Researcher: This site on ClpS, the Clp protease adapter protein from Aliivibrio fischeri, mixes greasy side chains with acidic ones and a polar loop. A binder has to cover the first without stranding the others away from water or a hydrogen-bonding partner.

The target sequence is: MSKLYEWISPDSDVLEQEKTELRPPSMYKVVLNNDDYTPMEFVVEVLDKFFSMDLEKATQLMLTVHYEGKAVCGTFTAEVAETKVAQVNTYSRDNEHPLLCTMEQA

The starting binder, a nanobody, is: QLQLVESGGGLVQAGGSMRLSCAASGTIEYYLVGWHRQAPGKQRELVAKILLVVIEYDDSVKGRFTISRDNTKNTVYLQMNSLKVEDTAVYYCAAERLFLGGLEYWGQGTQVTVSS

Computed backbone of the complex, before any changes:
Amino acid sequence: MSKLYEWISPDSDVLEQEKTELRPPSMYKVVLNNDDYTPMEFVVEVLDKFFSMDLEKATQLMLTVHYEGKAVCGTFTAEVAETKVAQVNTYSRDNEHPLLCTMEQA
Amino acid sequence: QLQLVESGGGLVQAGGSMRLSCAASGTIEYYLVGWHRQAPGKQRELVAKILLVVIEYDDSVKGRFTISRDNTKNTVYLQMNSLKVEDTAVYYCAAERLFLGGLEYWGQGTQVTVSS
Repeated sequence: MSKLYEWISPDSDVLEQEKTELRPPSMYKVVLNNDDYTPMEFVVEVLDKFFSMDLEKATQLMLTVHYEGKAVCGTFTAEVAETKVAQVNTYSRDNEHPLLCTMEQA
Repeated sequence: QLQLVESGGGLVQAGGSMRLSCAASGTIEYYLVGWHRQAPGKQRELVAKILLVVIEYDDSVKGRFTISRDNTKNTVYLQMNSLKVEDTAVYYCAAERLFLGGLEYWGQGTQVTVSS
């Protein structure tokens, strides 16, 4: 009976708290992939423009991409990760570069 | 095709200093440039590398060696201070382009001999 009254009159307490605590959003890694054709200065521009990386961070990430084939640019919710991937890939193709950004579940 | 020429090697007493130069035939601004060395009977080892603002050193030379670059002269330097007998080696400059096929270019080397 007391449980029914809490259920019937919920504004913010139990239901919102349970949903928030039980289901954190899935997170996705946004990944930059190596290729043999994209100029390095364009890659630096992309990392600054879409991931706010300073020159030192961007350079370290590019070394990881070079030696390991790919590197994580950041981790985001699904919607944000999709937006980042689309922005990078569209910008790269608009500038006639094959640079490939992908995403994978964290 | 990028060509690299090392200079500045020679004989120096322990505790002394020497500066090596690696002159490139073209721009090296976006190259990963490294100094390597090979002592007699040992494998070639990385000493220091520079790419843009990122610099790394082998632990054996930290605080004694400084790598720097002058893009207007297409030249990379290795300033070697507090030299030890174990720093005796042939020093090689290497340059590697990231993302563009990873082509690697090497100089012919310059001898550094540290005497006690």

How are the candidates judged?

Modeller: Structures and outcomes alike are computed predictions, with nothing measured in a lab. Each candidate carries one replacement and is compared with the parent, the best design so far. Numbering is sequential along each chain and follows no antibody scheme.

Researcher: Is predicted binding lost with Phe99→Leu, in the binder's CDR3?

Modeller: Yes, it declines. Phe99 lies against target Asp35, Thr38, Val43, Met62 and Val65, and its backbone hydrogen-bonds to that of Asp36 and Tyr37. The candidate has no reliable modelled placement, but leucine may be too small to fill the ring's space.

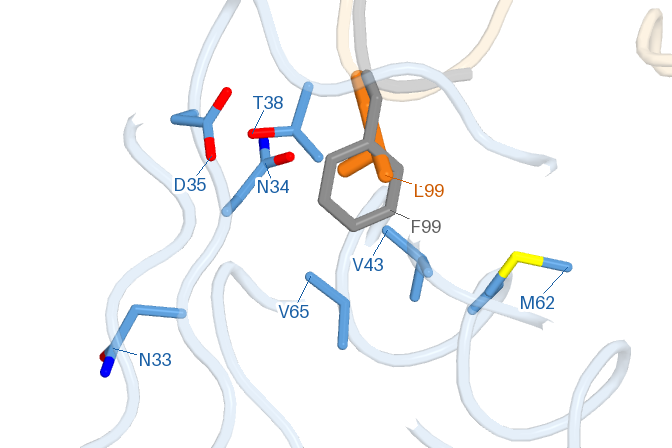
Binder Phe99→Leu, with the old side chain gray, the new one orange, and target residues including Asp35, Val43, Met62 and Val65 blue. These views use one predicted model apiece and draw its polar contacts as dashes; the text goes by what most predictions agree on, which may be fewer bonds.

Researcher: Tell me whether Val54→Asp, in CDR2, raises predicted binding.

Modeller: It doesn't; it lowers it. Val54 touches target Thr59 and Gln60 on a helix. The candidate's position is uncertain, though a carboxylate could be unwelcome so near target Glu56.

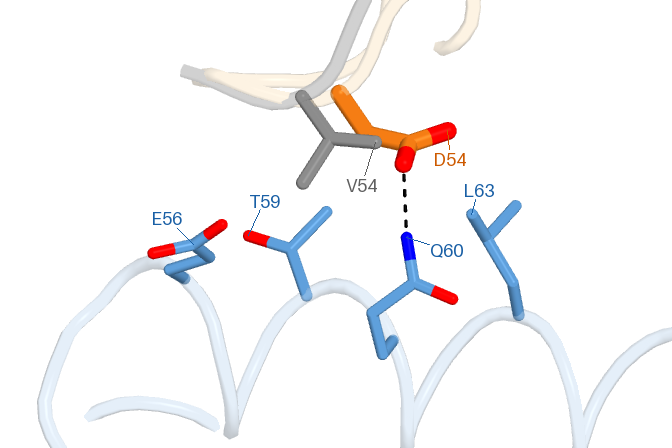
Binder Val54→Asp beside target Glu56, Thr59, Gln60 and Leu63.

Researcher: If Val53→Tyr were the only difference from the parent, would binding stay the same?

Modeller: No, it is predicted to fall sharply. Val53, also in CDR2, rests on target Leu55 and Glu56. No dependable arrangement emerges with tyrosine, whose ring may be too bulky here.

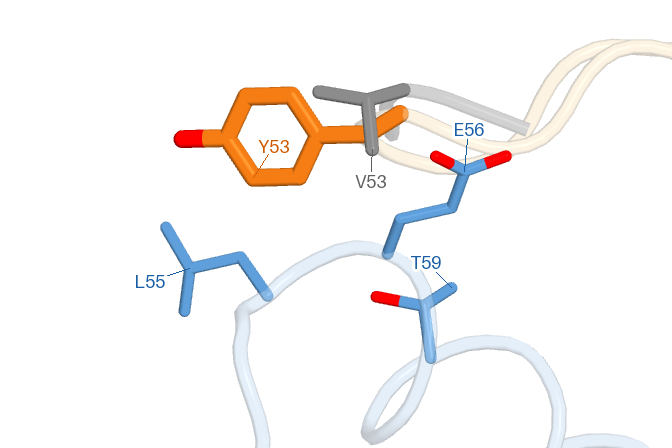
Binder Val53→Tyr with target Leu55, Glu56 and Thr59.

Researcher: Is binding preserved with Val53→Asp?

Modeller: No, predicted binding is reduced. Aspartate still touches target Glu56 but loses Leu55, and it brings two negative charges close together. Repulsion and lost hydrophobic contact probably both contribute.

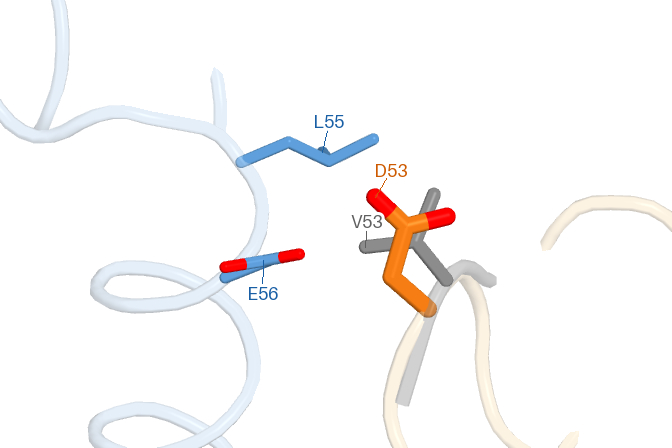
Binder Val53→Asp next to target Leu55 and Glu56.

Researcher: Is binding lost with Tyr30→Asn, in CDR1?

Modeller: No, the prediction is a gain. Tyr30 sits against target Met40 and Glu41. Asparagine keeps both contacts and adds a hydrogen bond to Glu41, so its short amide seems better placed to serve that carboxylate. Asn30 is carried forward into the new parent.

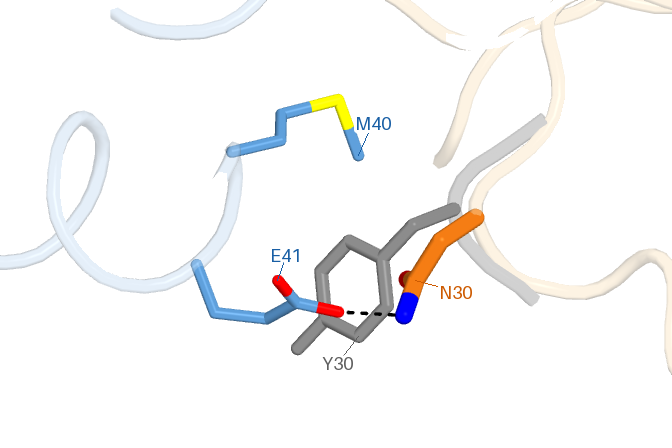
Binder Tyr30→Asn beside target Met40 and Glu41.

Researcher: Does Leu98→Gly, in CDR3, raise binding?

Modeller: It doesn't; it greatly lowers computed binding. Leu98 nestles among target Met40, Met62, Leu63 and His66. The candidate cannot be placed with confidence, but removing the side chain would presumably leave this largely hydrophobic patch unfilled and loosen the loop.

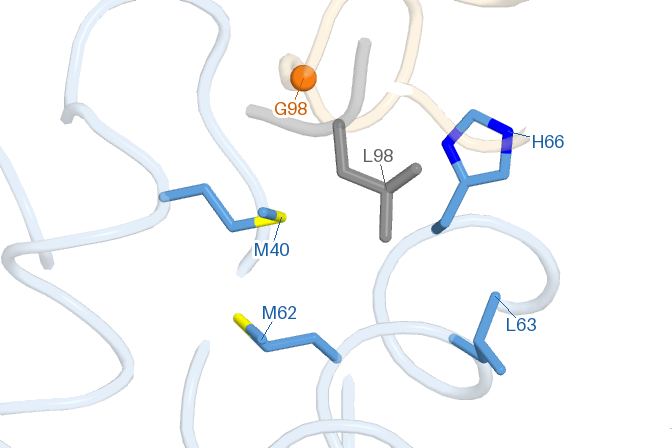
Binder Leu98→Gly, laid onto the parent's pose, with target Met40, Met62, Leu63 and His66.

Researcher: With Asn30 now in the parent, would Phe99→Leu leave binding the same?

Modeller: No, predicted binding would decrease, this time steeply. Phe99 has its earlier contacts and also reaches target Asn34. Leucine again yields no trustworthy complex, which suggests that being hydrophobic is not enough at this position.

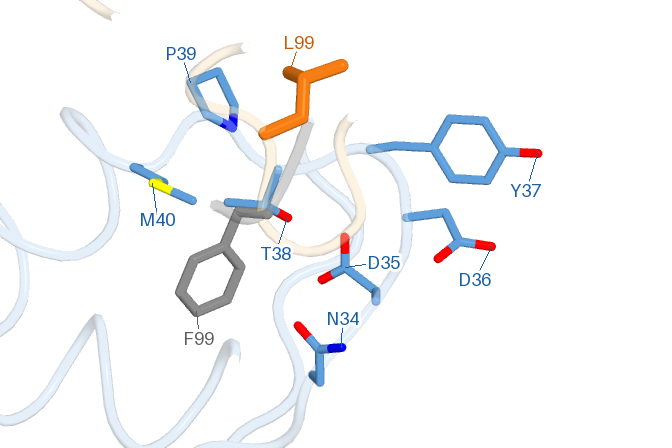
Binder Phe99→Leu with the target stretch from Asn34 to Met40.

Researcher: Is binding preserved in the Lys49→Val candidate?

Modeller: No, it is expected to weaken. In the parent, this CDR2 lysine hydrogen-bonds to target Tyr67, whereas valine makes no consistent target contact. A short, nonpolar side chain cannot supply that bond, which likely explains the loss.

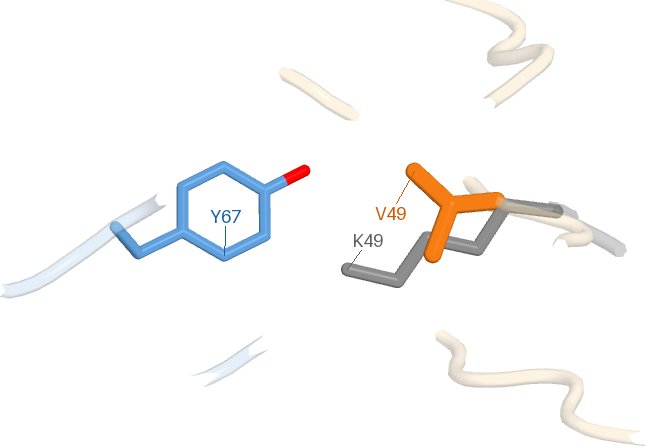
Binder Lys49→Val with target Tyr67.

Researcher: Is binding lost with Leu52→Phe, in the same loop?

Modeller: Yes, modelled binding declines. Leu52 contacts target Met40 and Thr59, and phenylalanine keeps both while adding Leu55. The contacts don't explain the decline, and touching more residues is evidently no guarantee of improvement.

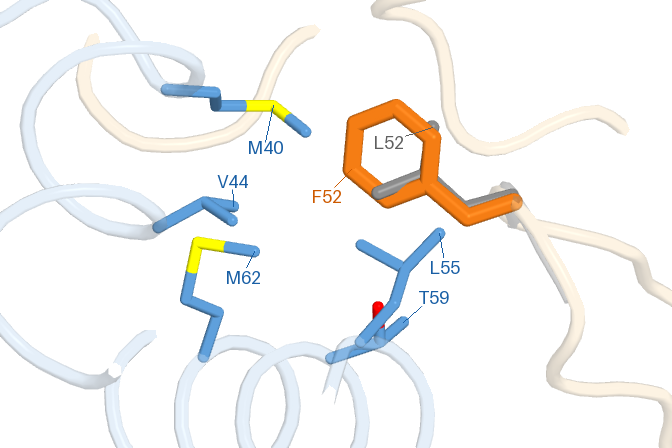
Binder Leu52→Phe among target Met40, Val44, Leu55, Thr59 and Met62.

Researcher: Say whether Phe99→Asn raises binding.

Modeller: It doesn't; predicted binding drops a long way. No credible placement is found, but a small polar amide is plausibly a poor substitute for the ring against target Val43, Met62 and Val65.

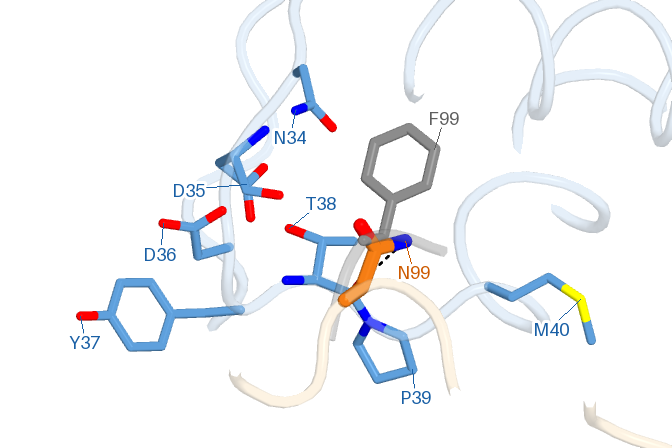
Binder Phe99→Asn alongside target residues Asn34 through Met40.

Researcher: If Leu100→Arg, in CDR3, were the only change, would binding remain the same?

Modeller: No, it is predicted to increase greatly. Leu100 leans on target Tyr37 and Pro39, while arginine instead hydrogen-bonds to the backbone of Tyr37 and Thr38. Its long side chain carries several donors, which probably suit the carbonyls of this loop, and its positive charge may help in an acidic neighbourhood. Arg100 joins Asn30 in the parent.

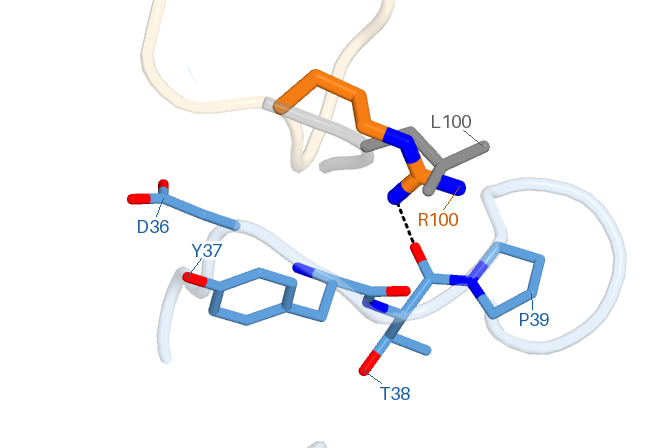
Binder Leu100→Arg with target Asp36, Tyr37, Thr38 and Pro39.

Researcher: Is binding preserved with Phe99→Lys, next door?

Modeller: No, it is much reduced in the prediction. In this parent, Phe99 touches target Asn34, Asp35, Val43, Met62 and Val65, with a backbone hydrogen bond to Tyr37. The lysine candidate's geometry is unresolved. Despite the nearby aspartate, putting a flexible, charged chain among those nonpolar groups is probably costly.

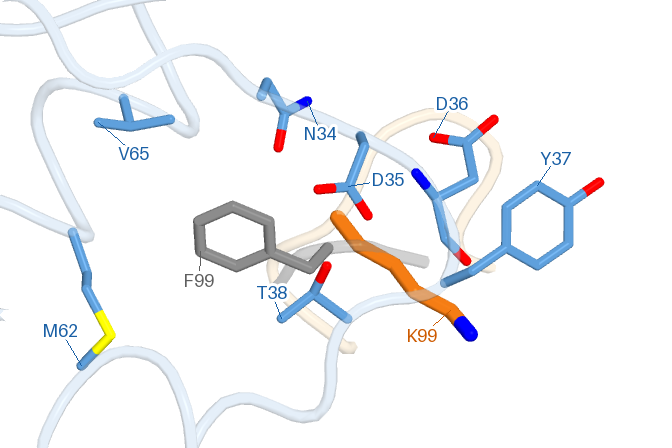
Binder Phe99→Lys, laid onto the parent's pose, with target Asn34 through Thr38, Met62 and Val65.

Researcher: Is binding lost with Leu52→Asp?

Modeller: Yes, computed binding falls heavily. Leucine covers target Met40 and Thr59, and no convincing complex is predicted with aspartate. A carboxylate there would likely give up water with little in return.

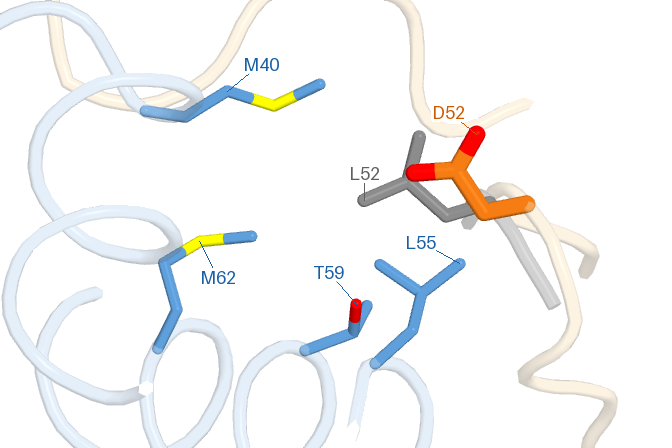
Binder Leu52→Asp near target Met40, Leu55, Thr59 and Met62.

Researcher: Does Leu98→Tyr raise binding?

Modeller: It doesn't; it lowers predicted binding severely. Tyrosine leaves leucine's site among target Met40, Met62, Leu63 and His66 and lies against Tyr37 and Pro39.

Other contacts shift too. Binder Asn30 and Leu51 both lose target Met40, and Asn30 loses its bond to Glu41. Meanwhile binder Leu32, Leu51 and Leu52 pick up target Met40, Met62 and Val44, respectively. The larger ring apparently does not fit the original site, and the rearrangement fails to compensate.

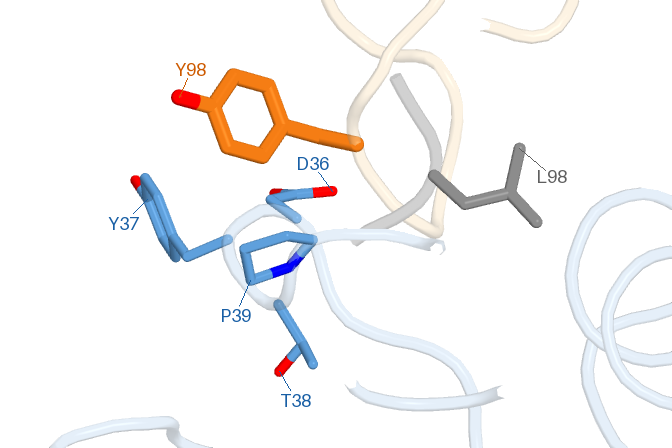
Binder Leu98→Tyr, with the parent laid onto the new pose, beside target Asp36, Tyr37, Thr38 and Pro39.

Researcher: Would binding stay the same with Leu51→Lys alone?

Modeller: No, a large decrease is expected. This CDR2 leucine fits against target Met40, Thr59 and Leu63. Where lysine would sit is unclear, but that mostly nonpolar surface seems to offer its charge no good partner.

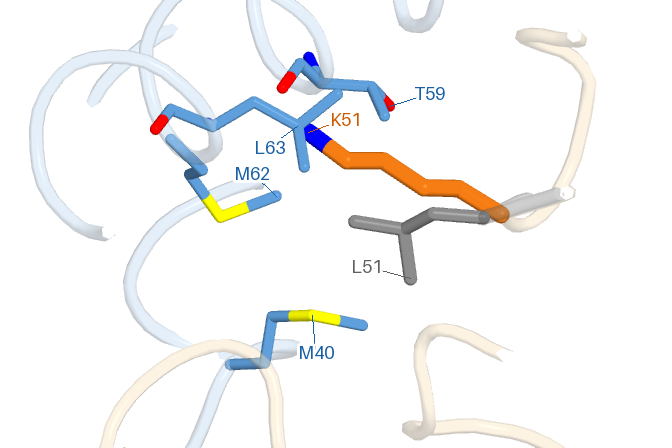
Binder Leu51→Lys, laid onto the parent's pose, with target Met40, Thr59, Met62 and Leu63.

Researcher: Is binding preserved in the Leu98→Ile candidate?

Modeller: No, predicted binding is reduced. Isoleucine touches the same target residues as leucine: Met40, Met62, Leu63 and His66. Elsewhere, binder Glu96 gains contact and a hydrogen bond with target Tyr67, and the backbone of binder Phe99 bonds to target His66. However, binder Lys49 loses its bond to target Tyr67, while binder Val54 and Phe99 lose target Leu63 and Asp35, respectively.

Branching closer to the backbone may nudge the interface, though these exchanges don't clearly account for the outcome.

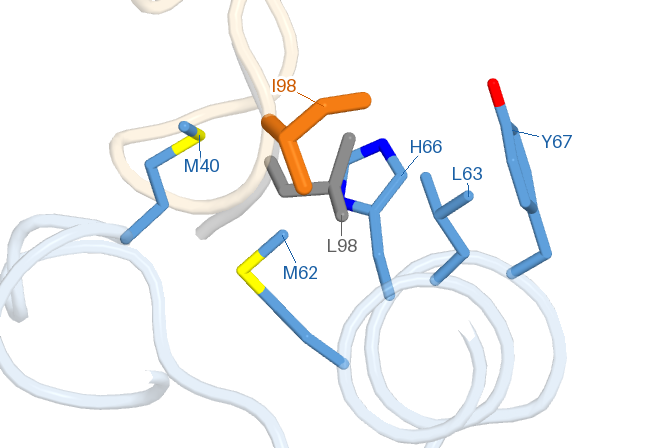
Binder Leu98→Ile among target Met40, Met62, Leu63, His66 and Tyr67.

Researcher: Which design comes out best overall?

Modeller: The one carrying Tyr30→Asn and Leu100→Arg. It is predicted to bind far better than the starting nanobody, and its interface is modelled with confidence.

Its sequence is: QLQLVESGGGLVQAGGSMRLSCAASGTIENYLVGWHRQAPGKQRELVAKILLVVIEYDDSVKGRFTISRDNTKNTVYLQMNSLKVEDTAVYYCAAERLFRGGLEYWGQGTQVTVSS

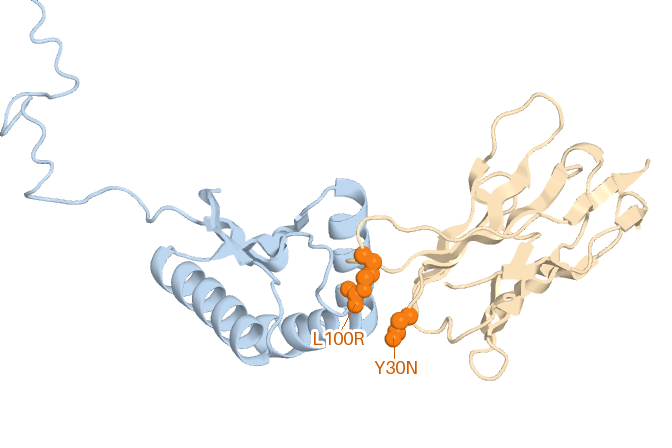
The whole final complex, with the target pale blue, the binder pale orange, and binder Asn30 and Arg100 side chains as orange spheres.

Researcher: So what does this target want from a binder?

Modeller: The predictions favor a closely fitted hydrophobic core. Binder Phe99 supplies an aromatic ring against target Val43, Met62 and Val65, while leucines at binder positions 51, 52 and 98 gather around target Met40. Small nonpolar valines suit binder positions 53 and 54 along the target helix.

Around that core, they favor hydrogen-bond donors of suitable reach: binder Asn30 for target Glu41, Lys49 for target Tyr67, and especially Arg100 for the target backbone at Tyr37 and Thr38. The final model also pairs binder Glu96, Arg97 and Gly101 with target His66, Glu41 and Asp36, respectively, though no replacement tests them.

They disfavor charge at binder positions 51, 52 and 99, acids at 53 and 54 near target Glu56, and smaller side chains at 49, 98 and 99. They also disfavor the aromatic rings tried at 52, 53 and 98. Shape appears to matter along with hydrophobicity, since at position 98 even isoleucine falls short of leucine.